Mutations in a nanobody against an FeS cluster biogenesis domain-containing protein

The target was an FeS cluster biogenesis domain-containing protein from Eubacteriales.

Target sequence: MNIKIEPTVFAELKDAMTKEGKTAARFYASGCGCKGPVFDISFDHVKEDDVVEEFEGTKFVYEKDFAAALKAPEIIKTENGFAVKRSACGC

Starting nanobody, numbered sequentially along the chain: QVQLQESGGGLVQAGGSLRLSCAASGSISYIYSMTWYRQAPGKQREWVATMFSSGLTYYASSVEGRFTLSRDNAKNTVYLQMNSLKPEDTAVYYCNLESESGSYWGQGTQVTVSS

All structures and binding effects described here were predicted by computation, and none was measured.

Mutant 1. F52P with Y59F rendered the binder far less sticky toward the target in the prediction. In the starting design, which served as the first template, Phe52 in CDR2 rested against the target's strand residue Pro37 and helix residues Asp65 and Phe66. The binder's Tyr59 only grazed target Cys32. The mutant could not be placed reliably on the target. Proline removes the aromatic ring and constrains the backbone, making F52P the likelier cause, although the two mutations were not separated.

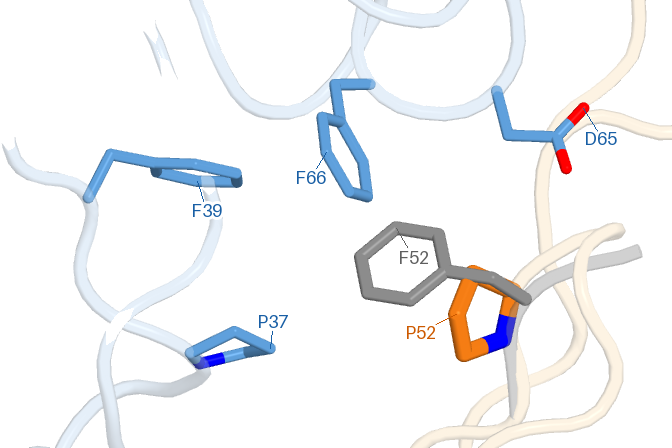
F52P overlaid on the template's complex near target Pro37, Asp65 and Phe66, with the old side chain gray, the new one orange and target residues blue. Only one of the repeated predictions is pictured each time, with dashes for its possible hydrogen bonds; the discussion ignores those that don't recur across predictions.

Mutant 2. When it came to Y32P with T50S, predicted binding got much worse, and no dependable complex emerged. Tyr32 in CDR1 had lain along the target helix at Lys64, Asp65, Ala67 and Ala68, while Thr50 in CDR2 had touched target Pro37. Proline cannot span the same surface as tyrosine, and serine lacks threonine's methyl group, so packing may have suffered at both sites.

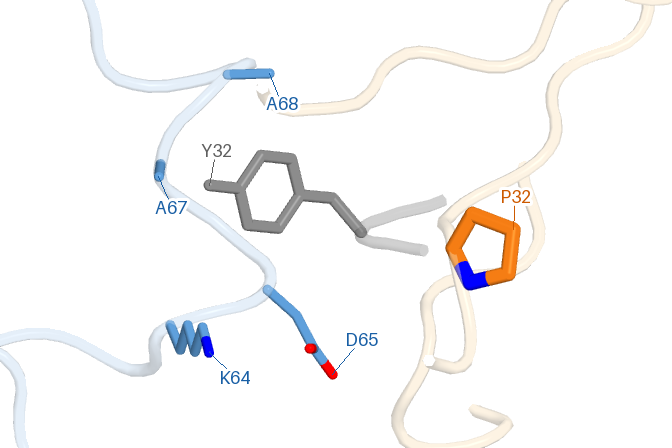
Y32P overlaid on the template's complex near target Lys64, Asp65, Ala67 and Ala68.

Mutant 3. Modelled binding after Y32W and S54P was far worse than that of the template, with the binder's position left uncertain. The backbone of Ser54 in CDR2 had hydrogen-bonded to target Asp65. Proline has no amide hydrogen and restricts how a loop turns, which could have broken that bond. Tryptophan at binder position 32 may also have been too bulky against the target helix.

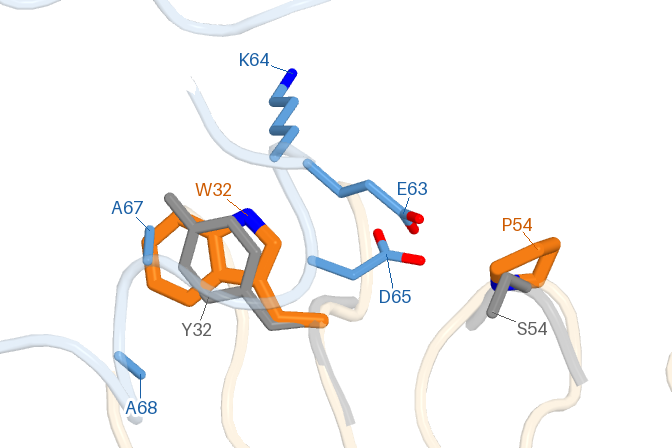
Y32W and S54P overlaid on the template's complex near target Glu63, Lys64, Asp65, Ala67 and Ala68.

Mutant 4. The call for Y30F with I31L was that predicted binding went down. Tyr30 in CDR1 had leaned on target Lys64 and hydrogen-bonded to Asp65, which the binder's Ile31 also brushed. The mutant docked differently: Phe30 made no lasting contact, and Leu31 only skimmed target Cys91. Since phenylalanine is tyrosine without its hydroxyl, the lost hydrogen bond may have helped hold the original orientation.

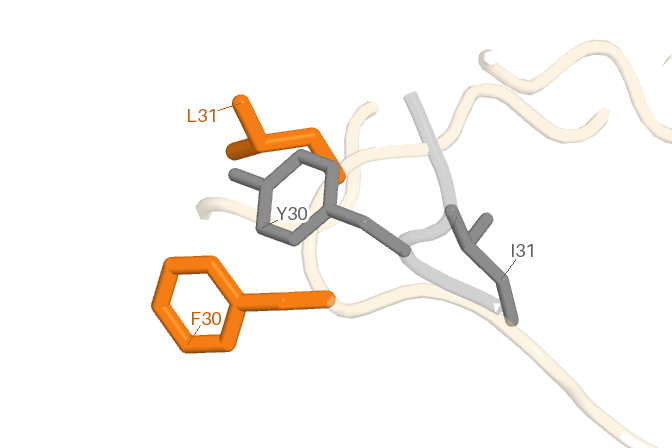
Y30F and I31L, with the old binder overlaid on the new arrangement and no target residue near enough to draw.

Mutant 5. S53N with S54P probably impaired binding, according to the prediction, and gave no trustworthy binding mode. Ser53 in CDR2 had made only a glancing contact with target Asp65, whereas its neighbor Ser54 had supplied the backbone hydrogen bond. This second setback with Pro54 was consistent with the loop needing an unconstrained backbone there, though Asn53 could have contributed.

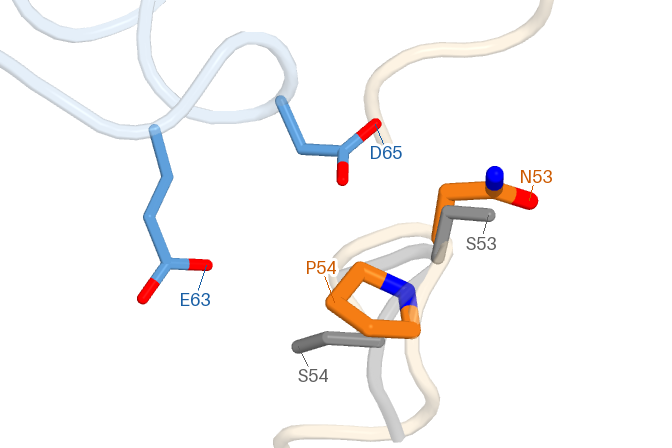
S54P and S53N near target Glu63 and Asp65.

Mutant 6. Y32S with F52M left the binder much less sticky in the model, without a well-defined complex. Both of the binder's aromatic rings had met target Asp65, with Tyr32 extending along the helix and Phe52 reaching Pro37 and Phe66. Serine is much smaller than tyrosine, and methionine is nonpolar but lacks a flat, rigid face. Together they probably gave up too much packing surface.

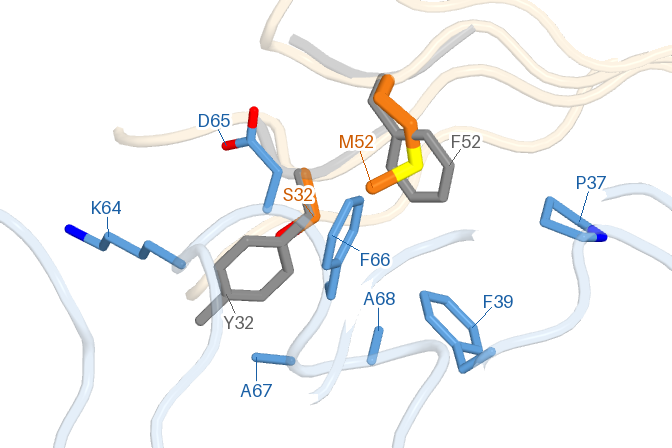
F52M and Y32S overlaid on the template's complex near target Pro37, Lys64, Asp65, Phe66 and Ala68.

Mutant 7. With T50S and S54K, computed binding got far worse, and the binder found no convincing placement. A lysine at binder position 54 might have been expected to suit the target's acidic Glu63 and Asp65, but no benefit appeared. The long side chain may have fitted poorly, or the loss of Thr50's methyl group beside target Pro37 may have outweighed any attraction.

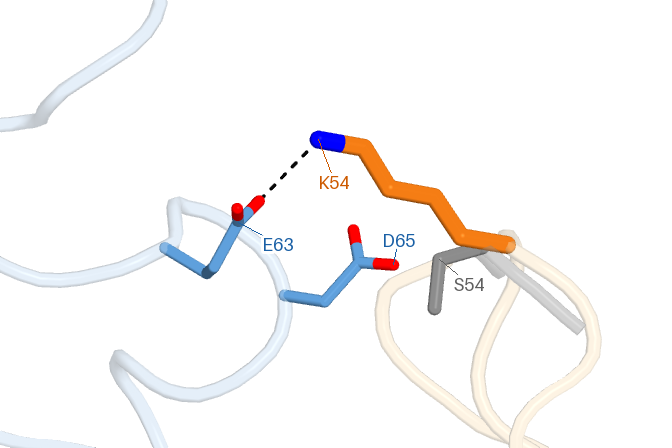
S54K near target Glu63 and Asp65.

Mutant 8. Predicted binding after S54N and S99A was better than that of the template. Asn54 kept the backbone hydrogen bond to target Asp65 and added a hydrogen bond to Glu63, in the loop just before the helix. Asparagine's amide reaches farther than serine's hydroxyl and is a good donor to a carboxylate. The binder's Phe52 also gained contact with target Ala69, and its Leu56 with target Phe66. Position 99 in CDR3 made no persistent contact as either residue, so S54N was the more plausible source of the gain. This mutant became the template, carrying both mutations forward.

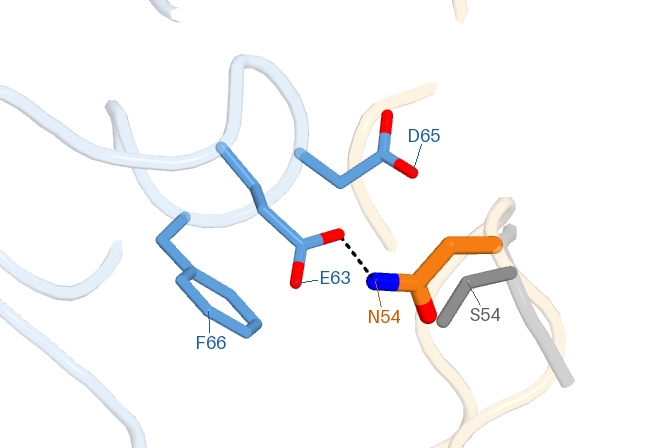
S54N near target Glu63, Asp65 and Phe66.

Mutant 9. For N54W with Y58Q, the computed verdict was that binding fell steeply, and no reliable complex formed. Tryptophan replaced the binder's small amide next to target Glu63 with a bulky ring system. Tyr58 in CDR2 had covered Ala29, Cys32 and Pro37, a largely nonpolar patch on the target's strands that glutamine would probably match poorly. Either change could have accounted for the loss.

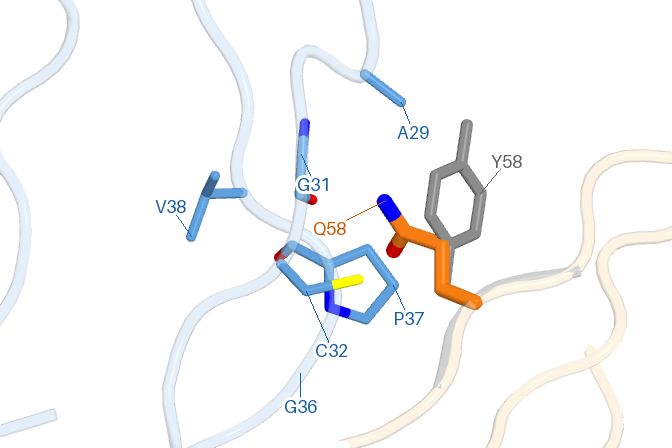
Y58Q overlaid on the template's complex near target Ala29, Gly31, Cys32 and Pro37.

Mutant 10. Y30I with Y58E was predicted to impair binding severely, leaving the docking unresolved. Isoleucine could not reproduce the hydrogen bond from the binder's Tyr30 to target Asp65. Glutamate at binder position 58 would have brought a charge to the target's Ala29, Cys32 and Pro37, where nothing could obviously repay the cost of stripping away its water.

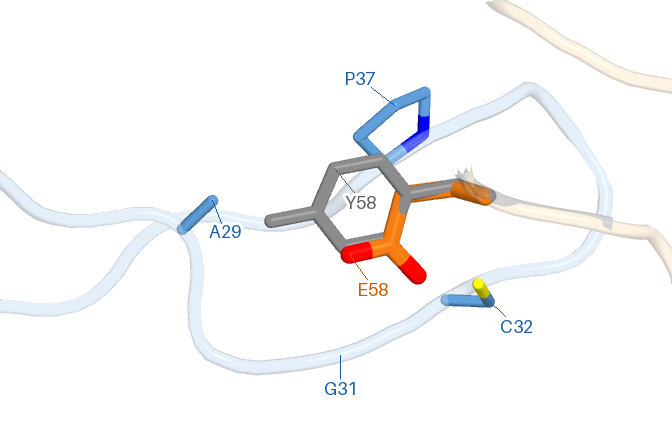
Y58E overlaid on the template's complex near target Ala29, Gly31, Cys32 and Pro37.

Mutant 11. S53Y with Y58I made the binder far less sticky by prediction, and its placement was unreliable. Tyrosine put a large ring at binder position 53, where a small serine had just reached target Asp65. Isoleucine kept binder position 58 nonpolar, but its short, branched shape may not have spanned the target's strand patch. Crowding at the first site and poor coverage at the second could not be told apart.

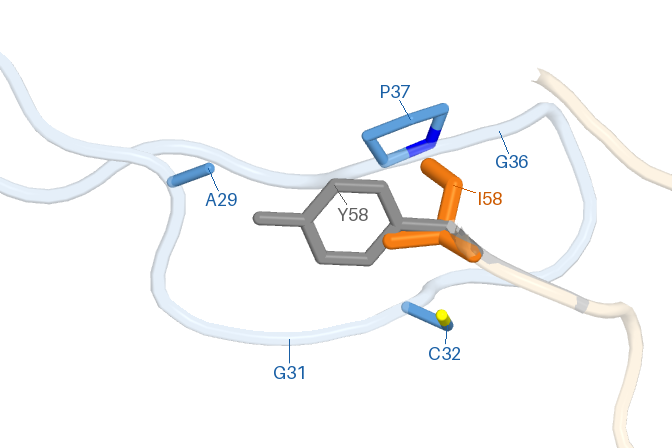
Y58I overlaid on the template's complex near target Ala29, Gly31, Cys32 and Pro37.

Mutant 12. As for F52K with S53D, modelled binding got much worse, with no credible docked structure. The template's Phe52 had nestled among target Pro37, Asp65, Phe66 and Ala69, mostly nonpolar surroundings that would be expected to disfavor lysine. Aspartate at binder position 53 would also have set a negative charge close to that of target Asp65.

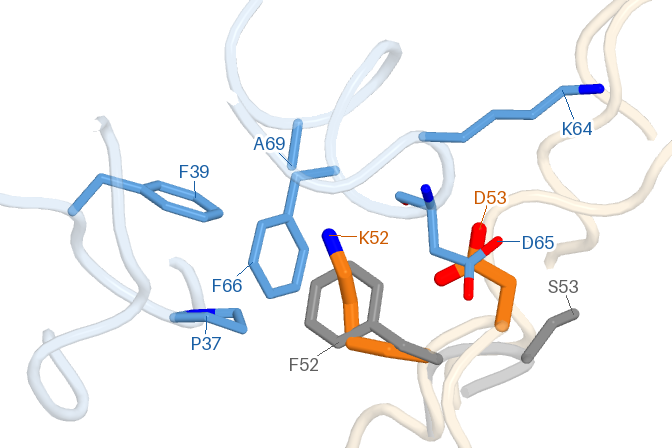
F52K and S53D overlaid on the template's complex near target Pro37, Asp65, Phe66 and Ala69.

Mutant 13. Expected binding after N54S and E98K was far below that of the template, and the complex was poorly defined. Returning to serine gave up the side chain that had bonded to target Glu63, but the starting design had docked with Ser54, so suspicion fell mainly on E98K. Glu98 in CDR3 had rested on target Ala68, and the binder's nearby Glu100 had formed a salt bridge with target Lys64. A positive charge in this loop may have been unwelcome near that lysine.

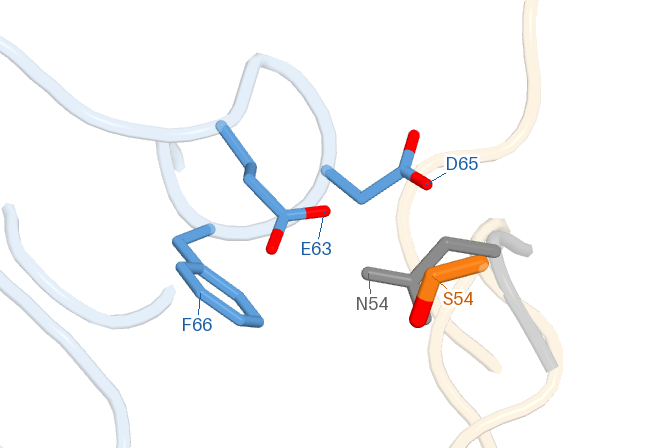
N54S overlaid on the template's complex near target Glu63, Asp65 and Phe66.

Mutant 14. The prediction for I31L with F52L was that binding dropped sharply, with no dependable fit to the target. The binder's Ile31 had been marginal to the interface at target Asp65, while Phe52 had bridged target Pro37 and the helix. Leucine preserved the nonpolar character of position 52, so the result suggested that the ring's size and shape mattered too. I31L had also appeared in the weaker mutant 4, however, and could not be cleared.

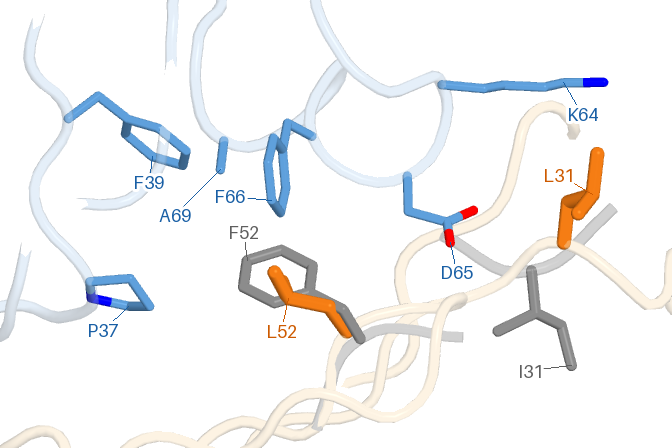
F52L and I31L overlaid on the template's complex near target Pro37, Asp65, Phe66 and Ala69.

Mutant 15. T50M with Y58R probably weakened binding greatly, on the model's estimate, and yielded no clear binding mode. Both original binder residues had pressed against target Pro37. Methionine may have overfilled the space occupied by threonine, while arginine offered a charged group to the target's nonpolar strand patch.

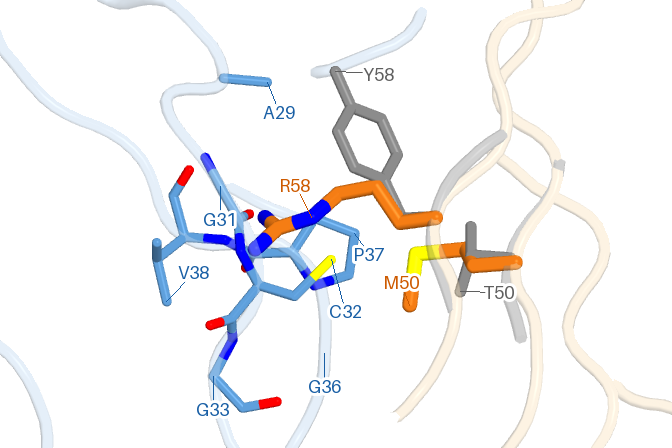
Y58R and T50M overlaid on the template's complex near target Ala29, Cys32, Pro37 and Val38.

Mutant 16. In the model, Y30F with S53T rendered the binder far less sticky. Phe30 kept neither the tyrosine's packing against target Lys64 and Asp65 nor its hydrogen bond to Asp65, and Thr53 made no stable contact. The binder's Phe52 also lost target Ala69, and its Leu56 lost target Phe66. Phe30 had now disengaged alongside two different partner mutations, which strengthened the inference that the hydroxyl mattered.

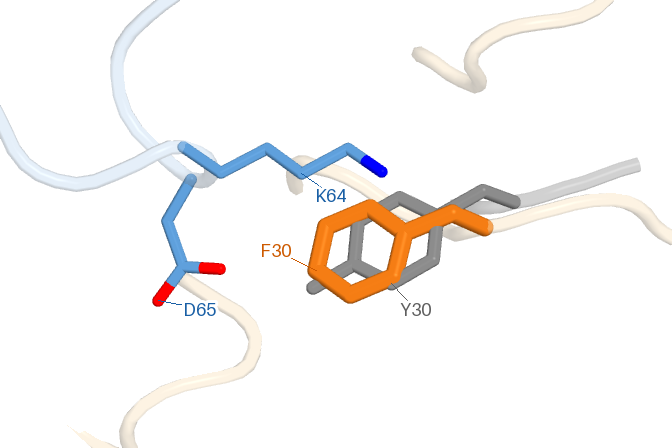
Y30F near target Lys64 and Asp65.

Mutant 17. When it came to Y32M with Y58M, predicted binding stayed about where it was. The binder's Met32 kept only Asp65 among the tyrosine's helix contacts, and Met58 touched target Pro37 and Val38 while giving up Ala29 and Cys32. Framework residue Trp47 shifted from target Cys32 to Gly33 and Cys34, and the binder's Ser61 gained a backbone-to-backbone hydrogen bond with target Gly33. These new contacts may have offset the losses, and neither binder position appeared strictly to need a ring. The template was retained.

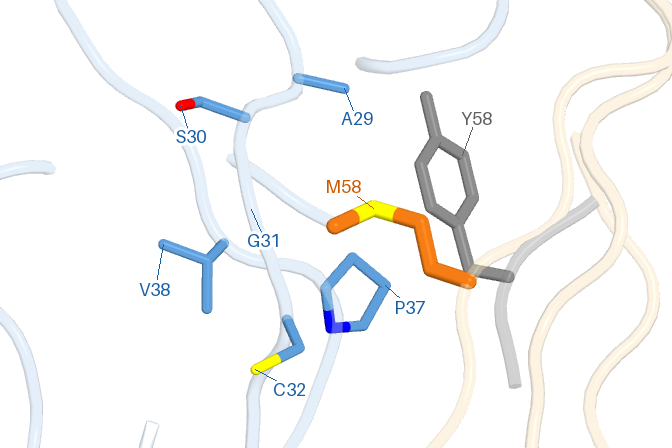
Y58M near target Ala29, Cys32, Pro37 and Val38.

Mutant 18. Computed binding after S53G and Y58F was better than that of the template. Phe58 kept the contacts with target Ala29, Cys32 and Pro37 and added Gly31, perhaps because a ring without a hydroxyl sat more snugly on this nonpolar patch. Gly53 still only brushed target Asp65, but its flexibility may have helped the binder's Asn54, which now also packed against that residue. The binder's Tyr32 lost contact with target Ala68. Neither mutation was tested alone, and both passed into the new template.

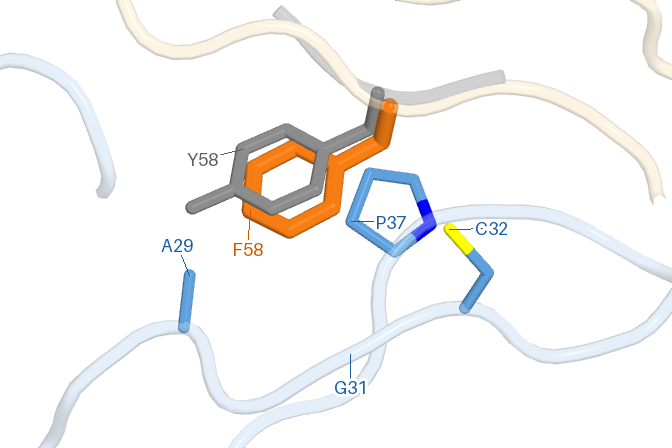
Y58F near target Ala29, Gly31, Cys32 and Pro37.

Mutant 19. The call for S33D with F58Y was that modelled binding went far down, with no reliable placement. Restoring the hydroxyl at binder position 58 may have cost some fit on the target's strands, but earlier templates had docked with tyrosine there, which pointed toward S33D. Ser33 in CDR1 had made no consistent target contact, so the contacts did not explain the size of the loss.

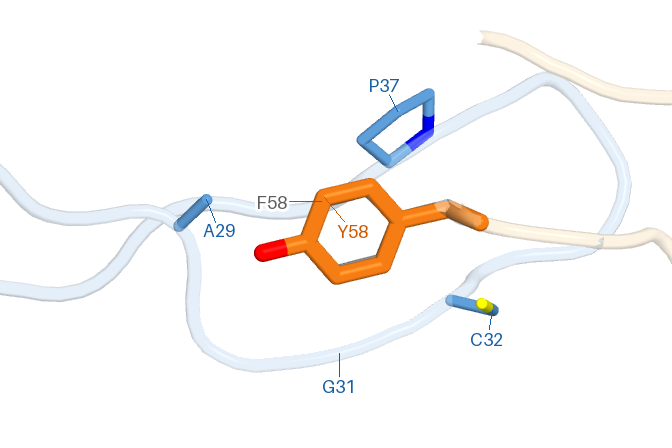
F58Y overlaid on the template's complex near target Ala29, Gly31, Cys32 and Pro37.

The best design was mutant 18, carrying S53G, S54N, Y58F and S99A. It was predicted to bind far better than the starting nanobody, with moderate confidence in the modelled interface.

Final sequence: QVQLQESGGGLVQAGGSLRLSCAASGSISYIYSMTWYRQAPGKQREWVATMFGNGLTFYASSVEGRFTLSRDNAKNTVYLQMNSLKPEDTAVYYCNLEAESGSYWGQGTQVTVSS

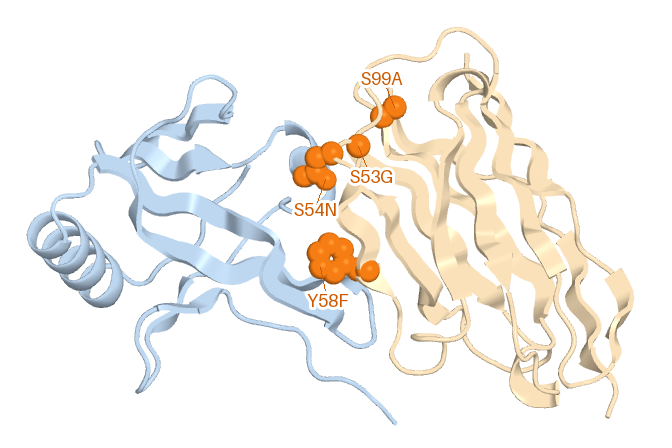
The final complex, with the target pale blue, the binder pale orange and the side chains that differ from the start as orange spheres.

The predictions favored a binder that combined polar contacts around the start of the target helix with nonpolar packing on the strands. On the helix side, that meant Tyr30 offering its hydroxyl to target Asp65, Asn54 bonding to target Glu63 and Asp65, and Glu100 pairing with target Lys64. The binder's Tyr32, Leu56 and Glu98 covered more of the helix, and its Phe52 linked the helix to target Pro37. On the strands, the favored arrangement was Trp47, a compact Thr50 and Phe58 gathered around target Pro37. Methionines at binder positions 32 and 58 were tolerated together, and position 53 did best as glycine or serine.

The predictions disfavored losing the binder's Tyr30 hydroxyl or Phe52 ring, placing proline at 32, 52 or 54, enlarging 53, putting long or bulky side chains at 54, and putting charged or strongly polar ones at 58. Lys98 and Asp33 in the binder were also suspect. Because every mutant carried two mutations, these preferences remained inferences about the individual positions.